Designing a minibinder against inorganic pyrophosphatase

The site on inorganic pyrophosphatase poses a problem of mixed chemistry. An exposed helix offers a small nonpolar patch of leucine and alanine among charged and polar side chains, while a neighboring loop and strand add acidic groups. A binder has to cover the patch and still leave the polar groups around it with water or a suitable partner.

The target sequence is: MSLNNVPAGKSLPDDIYVVIEIPANADPIKYEVDKESGAVFVDRFMSAPMFYPCNYGYVNHTLSLDGDPVDVLVPTPYPLIPGSVIRCRPVGVLKMTDESGEDAKVVAVPHTKISKEYDHIQDVNDLPALLKAQITHFFERYKELESGKWVKVDGWEDAASARAEILSSYERAQNK

The starting design, a helical minibinder of 80 residues, is: DRLARLARSPVFQRFLRRYKRRSAANYAEYLALRAGIKSDAEKKRFRDAFLAFMRRFNARWRREAARYGPDFARLIKRYQ

Co-folded model of the target and the binder:
């Protein structure tokens, strides 16, 4: 019943479940799943008039170095509703640093059981170049109008790095 | 503050780079070996064993860091 009970995946780190918080191309509203209730809350209205370039969510039962679950972007043919869960396969990761330290944004595609249209995307260089540029641009700029907040994008890393990010964050969550 | 100055110090940064390099190598080797496993049950057993190894690996690095003092060990834990 609760989104907090969604498992991290069917077979980590290759086969994951992403809990969607923010639909692709949505108005700049930061939705978050509330840990206590499991409901989708409005966290804030974003200052920058930018939409998220992909569906944006997290892998439950993970703890990244920034203190939150691993963040995941999921390209799909249609926006996904907040609170939906989609089975995915990680294919790349964008590394960055912000005012709170090191951060990472995994990119995962729908698992072949959901759609075969993404089967040709196996690694970061298979992702459309424009999509990677849009993701980079978004995270470089989306906090620009917020006082004291900044982002420095460090670069893209491959699918093995994305899987390692998920797995290390899963291990960290088990020890906290 | 004192922890922030230590975190920026050359000695801590050199230690952190060594830790990150060794940790990344462990995950890369695990993922390479996992790719040869076909059974879901064997994948799960191998993953669980690897994660137990990583808990011990991280604990060893905290003990090594403690030889530089308790603040050093506290700092390295922030990256684990």

All structures and binding effects described here come from computation, and none has been measured.

In the starting model, binder Tyr27, Tyr30 and Leu31 of helix 2 and Arg47, Phe50, Leu51 and Arg55 of helix 3 lie against the target helix. Binder Lys20, Arg34 and Gln80 make polar contacts around them. Each mutant is made from the current lead, the best design so far, and compared with it.

1. The first mutation is aspartate 1 to glycine, at the binder's N terminus, where Asp1 has no lasting contact with the target. The predicted effect is positive, and this mutant becomes the current lead. Gly1 has no steady partner either, so the contacts do not explain the gain.

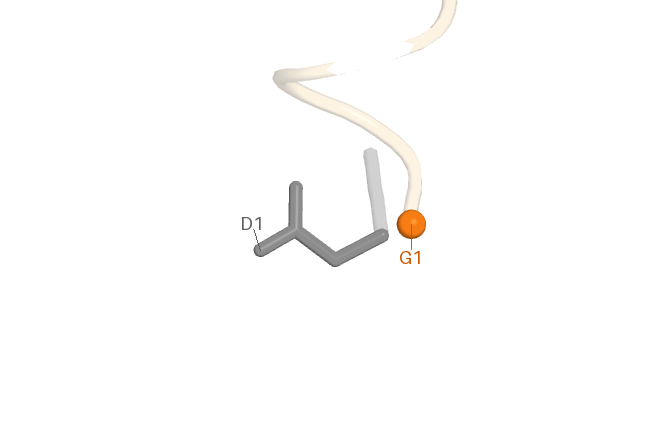
Aspartate 1 to glycine, with no target residue near enough to draw; close-ups show the old side chain in gray, the new one in orange and target residues in blue. These views use one predicted model apiece and draw its polar contacts as dashes; the text counts only contacts that most of the models share.

2. This mutant combines arginine 34 to glutamine, alanine 59 to arginine and tyrosine 79 to phenylalanine. Arg34 engages the target loop, hydrogen bonding to Ser11 and the Leu12 backbone, resting against Pro13 and forming a salt bridge with Asp14. Ala59 in helix 3 is off the interface, and Tyr79 in helix 4 leans on target Glu102. Together the mutations are predicted to diminish binding, and they are dropped. Gln34 only grazes Asp14, while Arg59 finds no partner and Phe79 still meets Glu102. The shorter, neutral glutamine is the likeliest cause, although it is not tested alone.

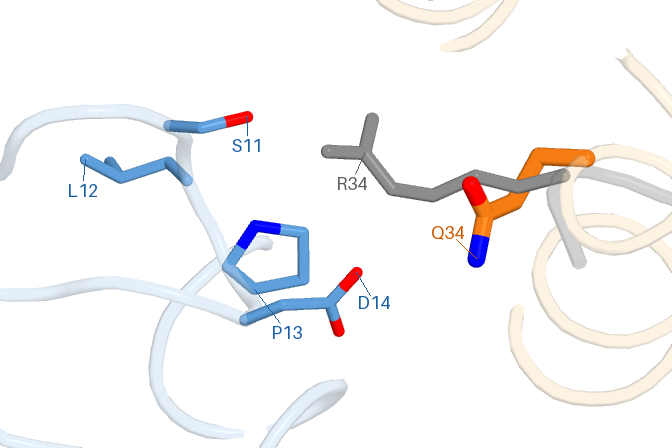
Arginine 34 to glutamine, beside target Ser11, Leu12, Pro13 and Asp14.

3. Alanine 49 to arginine changes a helix 3 position that has no steady contact with the target. The predicted effect is strongly negative, so the current lead stays. The binder can no longer be placed reliably on the target, and the contacts offer no reason why.

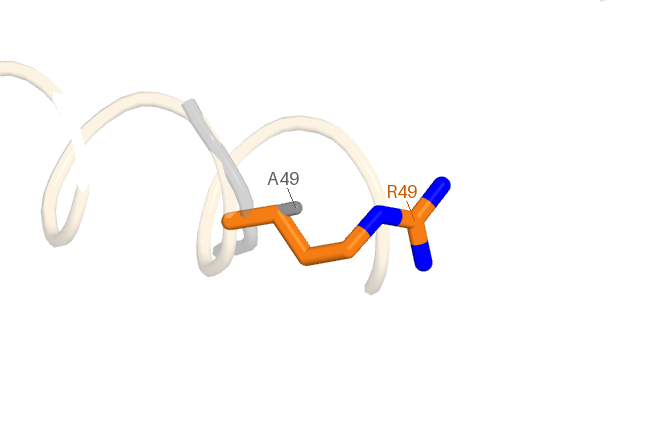
Alanine 49 to arginine, overlaid on the earlier design's pose, with no target residue close enough to show.

4. Next come alanine 59 to arginine, alanine 66 to arginine and tyrosine 79 to phenylalanine. Neither helix 3 alanine engages the target, whereas Tyr79 lies against target Glu102. The set is predicted to diminish binding sharply and is discarded. No dependable bound structure emerges. Arg59 and Phe79 both appear in mutant 2, which still docks, so suspicion falls on Arg66 or the accumulated positive charge, but neither is isolated.

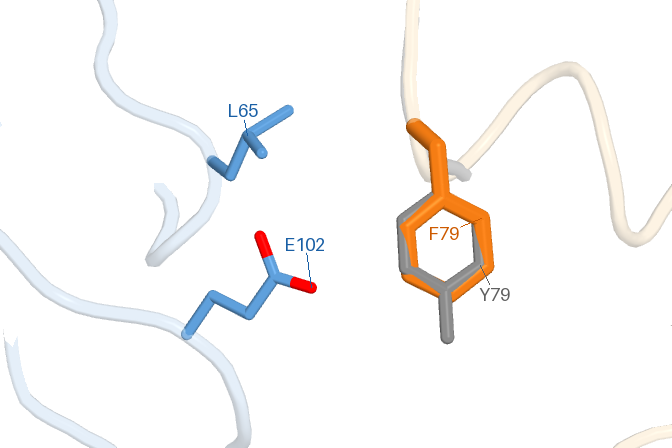
Tyrosine 79 to phenylalanine, superimposed on the earlier design's pose near target Leu65 and Glu102.

5. Leucine 31 to phenylalanine alters a helix 2 side chain that touches target Ala160, Arg163 and Ala164 in the current lead. It is predicted to boost binding, and the mutant takes over as lead. Phe31 keeps those partners and also reaches target Pro13, which binder Arg34 stops touching. Elsewhere, binder Arg55 gains a salt bridge with target Glu171. The larger ring may help by spanning the space between the target's helix and loop.

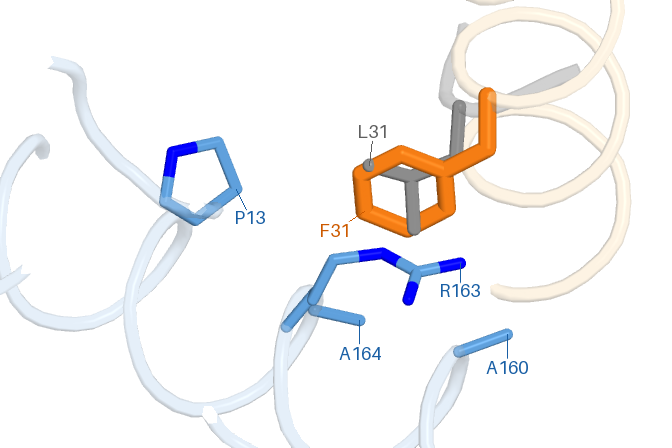
Leucine 31 to phenylalanine, among target Pro13, Ala160, Arg163 and Ala164.

6. Tyrosine 30 to lysine replaces a helix 2 ring that rests on target Leu167. Here the predicted effect is large and negative, and Tyr30 is retained. The model gives no trustworthy placement for the mutant. A flexible, charged side chain is probably a poor substitute for a broad aromatic face over an exposed leucine.

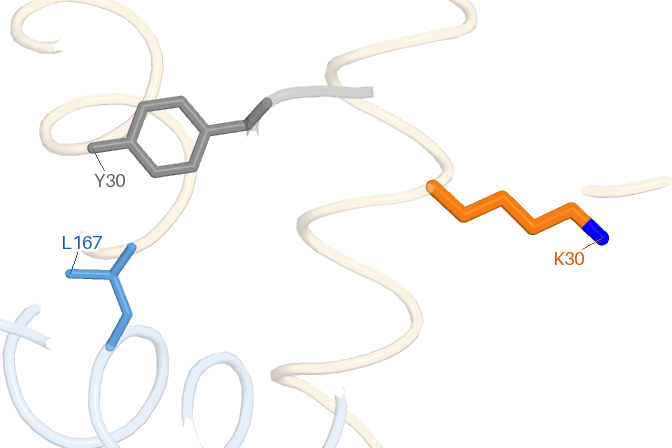
Tyrosine 30 to lysine, laid over the earlier design's pose beside target Leu167.

7. Lysine 20 to valine, also in helix 2, changes the residue that forms a salt bridge with target Glu102. The mutation is predicted to diminish binding greatly and is not kept. The bound arrangement becomes uncertain. Valine has neither the reach nor the charge to pair with glutamate, and its beta branching suits helices poorly, so either factor could contribute.

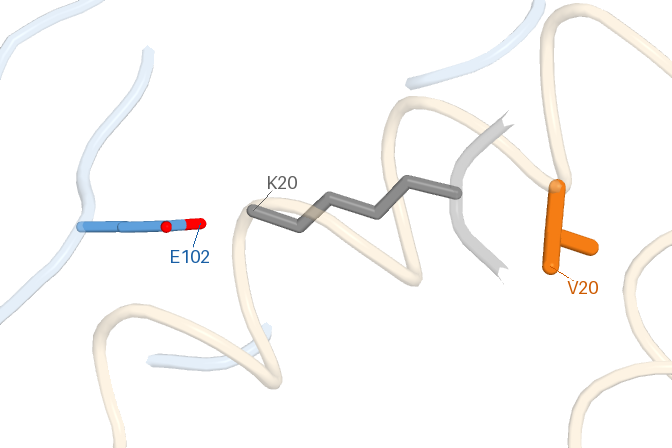
Lysine 20 to valine, placed on the earlier design's pose with target Glu102.

8. In arginine 34 to tyrosine, the outgoing residue hydrogen bonds to target Ser11 and the Leu12 backbone and pairs with Asp14. The predicted effect is negative, leaving the lead unchanged. Tyr34 merely brushes those residues. As with glutamine, the likely explanation is that a neutral polar side chain cannot replace the guanidinium group, which donates hydrogen bonds while complementing an acid.

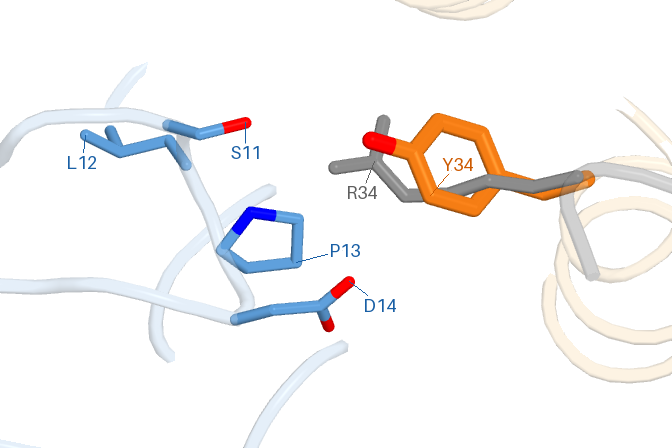
Arginine 34 to tyrosine, facing target Ser11, Leu12, Pro13 and Asp14.

9. Alanine 32 to arginine affects a helix 2 position with no regular target partner. The predicted effect is roughly neutral, and the lead keeps Ala32. Arg32 also stays clear of the target, which suggests that its charge simply sits in solvent.

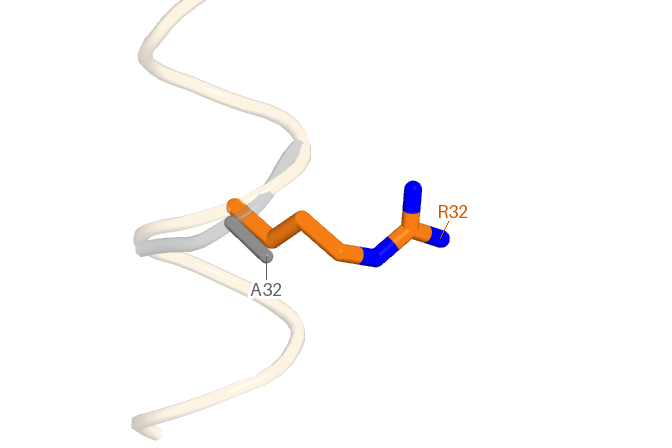
Alanine 32 to arginine, with no target residue within drawing distance.

10. This mutant carries serine 23 to lysine, phenylalanine 31 back to leucine and alanine 49 to arginine. Ser23 in helix 2 and Ala49 make no steady target contact, while Phe31 touches target Pro13, Ala160, Arg163 and Ala164. The combination is predicted to boost binding, and all three mutations pass into the current lead. Lys23 sits near the like charge of target Arg172, Leu31 contacts Ala160 and Arg163, and Arg49 stays off the interface. Binder Arg34 regains Pro13, and binder Arg55 loses its salt bridge to target Glu171. These contacts do not account for the gain. Since Arg49 alone fares very poorly and Phe31 earlier outranks leucine, the effects seem to depend on the surrounding sequence, and no single mutation can take the credit.

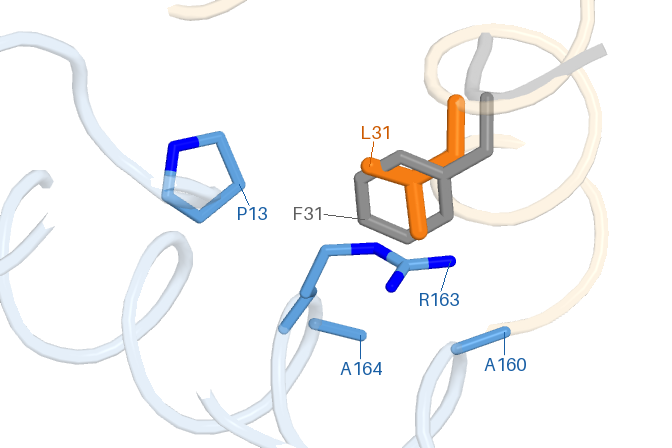
Phenylalanine 31 to leucine, with target Pro13, Ala160, Arg163 and Ala164.

11. Arginine 22 to glutamate reverses a charge in helix 2, where Arg22 has no persistent target contact. Predicted binding is essentially unchanged, and the mutation is not carried forward. Glu22 finds no partner either, so the sign of the charge here appears to matter little.

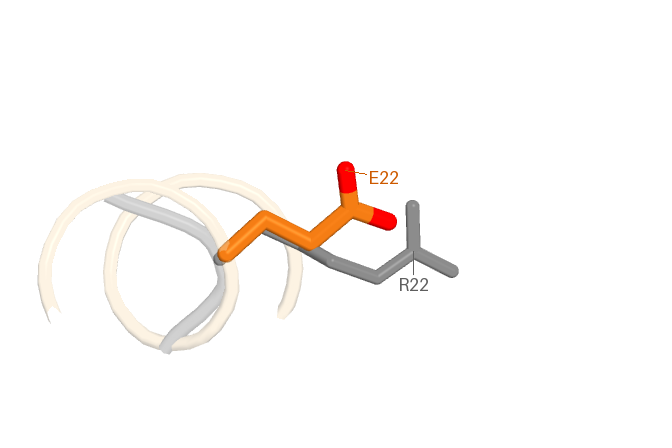
Arginine 22 to glutamate, with no target residue near enough to appear.

12. Leucine 51 to isoleucine reshapes a helix 3 side chain nestled against target Leu167, Tyr170 and Glu171. The swap is predicted to diminish binding, so Leu51 stays. Ile51 touches the same residues, but binder Arg55 loses its contact with Glu171. Moving the branch nearer the backbone may disturb the local fit, even with size and hydrophobicity conserved.

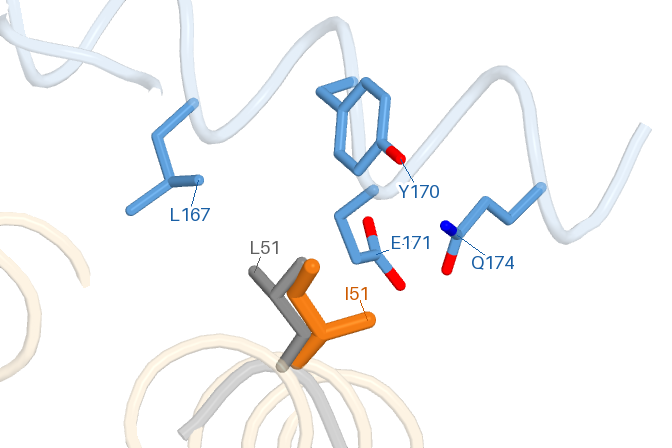
Leucine 51 to isoleucine, against target Leu167, Tyr170, Glu171 and Gln174.

13. Tyrosine 27 to leucine comes with arginine 78 to proline and glutamine 80 to aspartate. Tyr27 covers target Ala164, Leu167 and Ser168, Arg78 in helix 4 skims target Leu65, and the terminal Gln80 makes a backbone hydrogen bond to target Arg172. Their predicted effect is heavily negative, and none is adopted. With no reliable complex to inspect, the cause stays open. Leucine may cover less of the patch than tyrosine does, and proline may distort the end of helix 4.

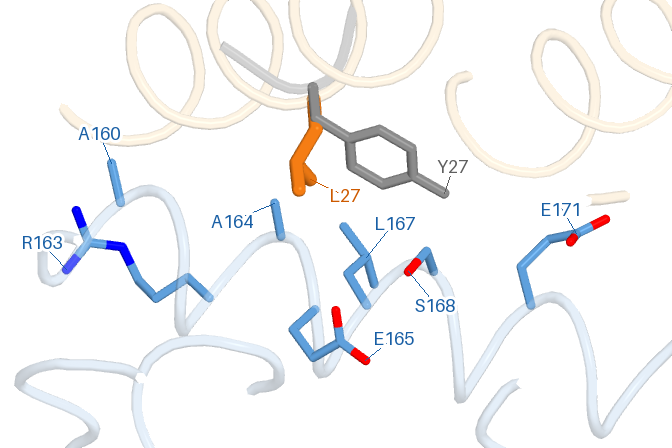
Tyrosine 27 to leucine, overlaid on the earlier design's pose, with target residues including Ala164, Leu167 and Ser168.

14. Here the mutations are tyrosine 30 to leucine, leucine 51 to isoleucine and arginine 55 to lysine. Tyr30 meets target Leu167, Leu51 meets target Leu167, Tyr170 and Glu171, and Arg55 runs along target Glu171 and Asn175. They are predicted to diminish binding severely, and the lead stands. Leu30 scarcely reaches Leu167, Ile51 trades Leu167 for target Gln174, and Lys55 keeps only Asn175, while binder Met54 picks up Glu171. Uncovering Leu167 plausibly explains much of the loss, though the individual contributions cannot be separated.

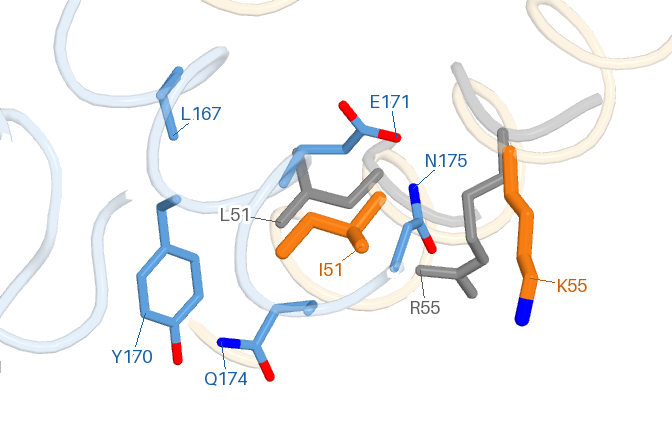
Leucine 51 to isoleucine and arginine 55 to lysine, along target Leu167, Tyr170, Glu171, Gln174 and Asn175.

15. This mutant joins arginine 47 to valine, leucine 51 to valine and glutamine 80 to valine. Arg47 lies across target Leu12 and Leu167, Leu51 contacts target Leu167, Tyr170 and Glu171, and Gln80 has its backbone hydrogen bond to target Arg172. The predicted effect is strongly negative, and the mutant is set aside. Its position on the target is unresolved. Short, beta-branched valines probably fall short of Leu167 and may weaken helix 3, but none is tested separately.

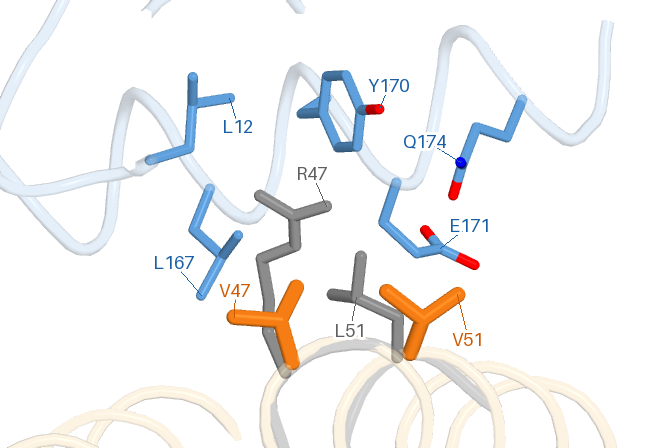
Leucine 51 to valine and arginine 47 to valine, set on the earlier design's pose with target Leu12, Leu167, Tyr170, Glu171 and Gln174.

The best design overall is mutant 10, which is predicted to bind far better than the start and has a confidently modelled interface. Its net mutations are aspartate 1 to glycine, serine 23 to lysine and alanine 49 to arginine.

Its sequence is: GRLARLARSPVFQRFLRRYKRRKAANYAEYLALRAGIKSDAEKKRFRDRFLAFMRRFNARWRREAARYGPDFARLIKRYQ

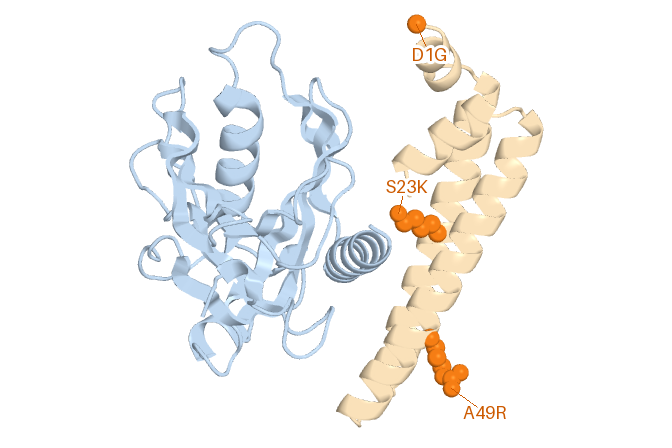
The whole final complex, with the target in pale blue, the binder in pale orange and the side chains that differ from the start as orange spheres.

For this target, the predictions favor a binder that surrounds target Leu167 with large side chains: aromatic rings at binder positions 27, 30 and 50, the long arm of Arg47, and leucine in preference to isoleucine at 51. Single mutations support Tyr30 and Leu51, whereas the case for Tyr27, Arg47 and nearby Arg55 rests on contacts and combined mutations, and that for Phe50 on contacts alone. Position 31 accommodates either leucine or phenylalanine.

Around that patch, the predictions favor long, positive side chains facing the target's acids, with binder Lys20 at target Glu102 and binder Arg34 at the target loop from Ser11 to Asp14. They argue against neutral replacements at those positions, and against lysine at 30 or smaller or beta-branched residues around Leu167. Away from the interface they give no simple rule for added charge, so such mutations are best judged in the sequence that will carry them.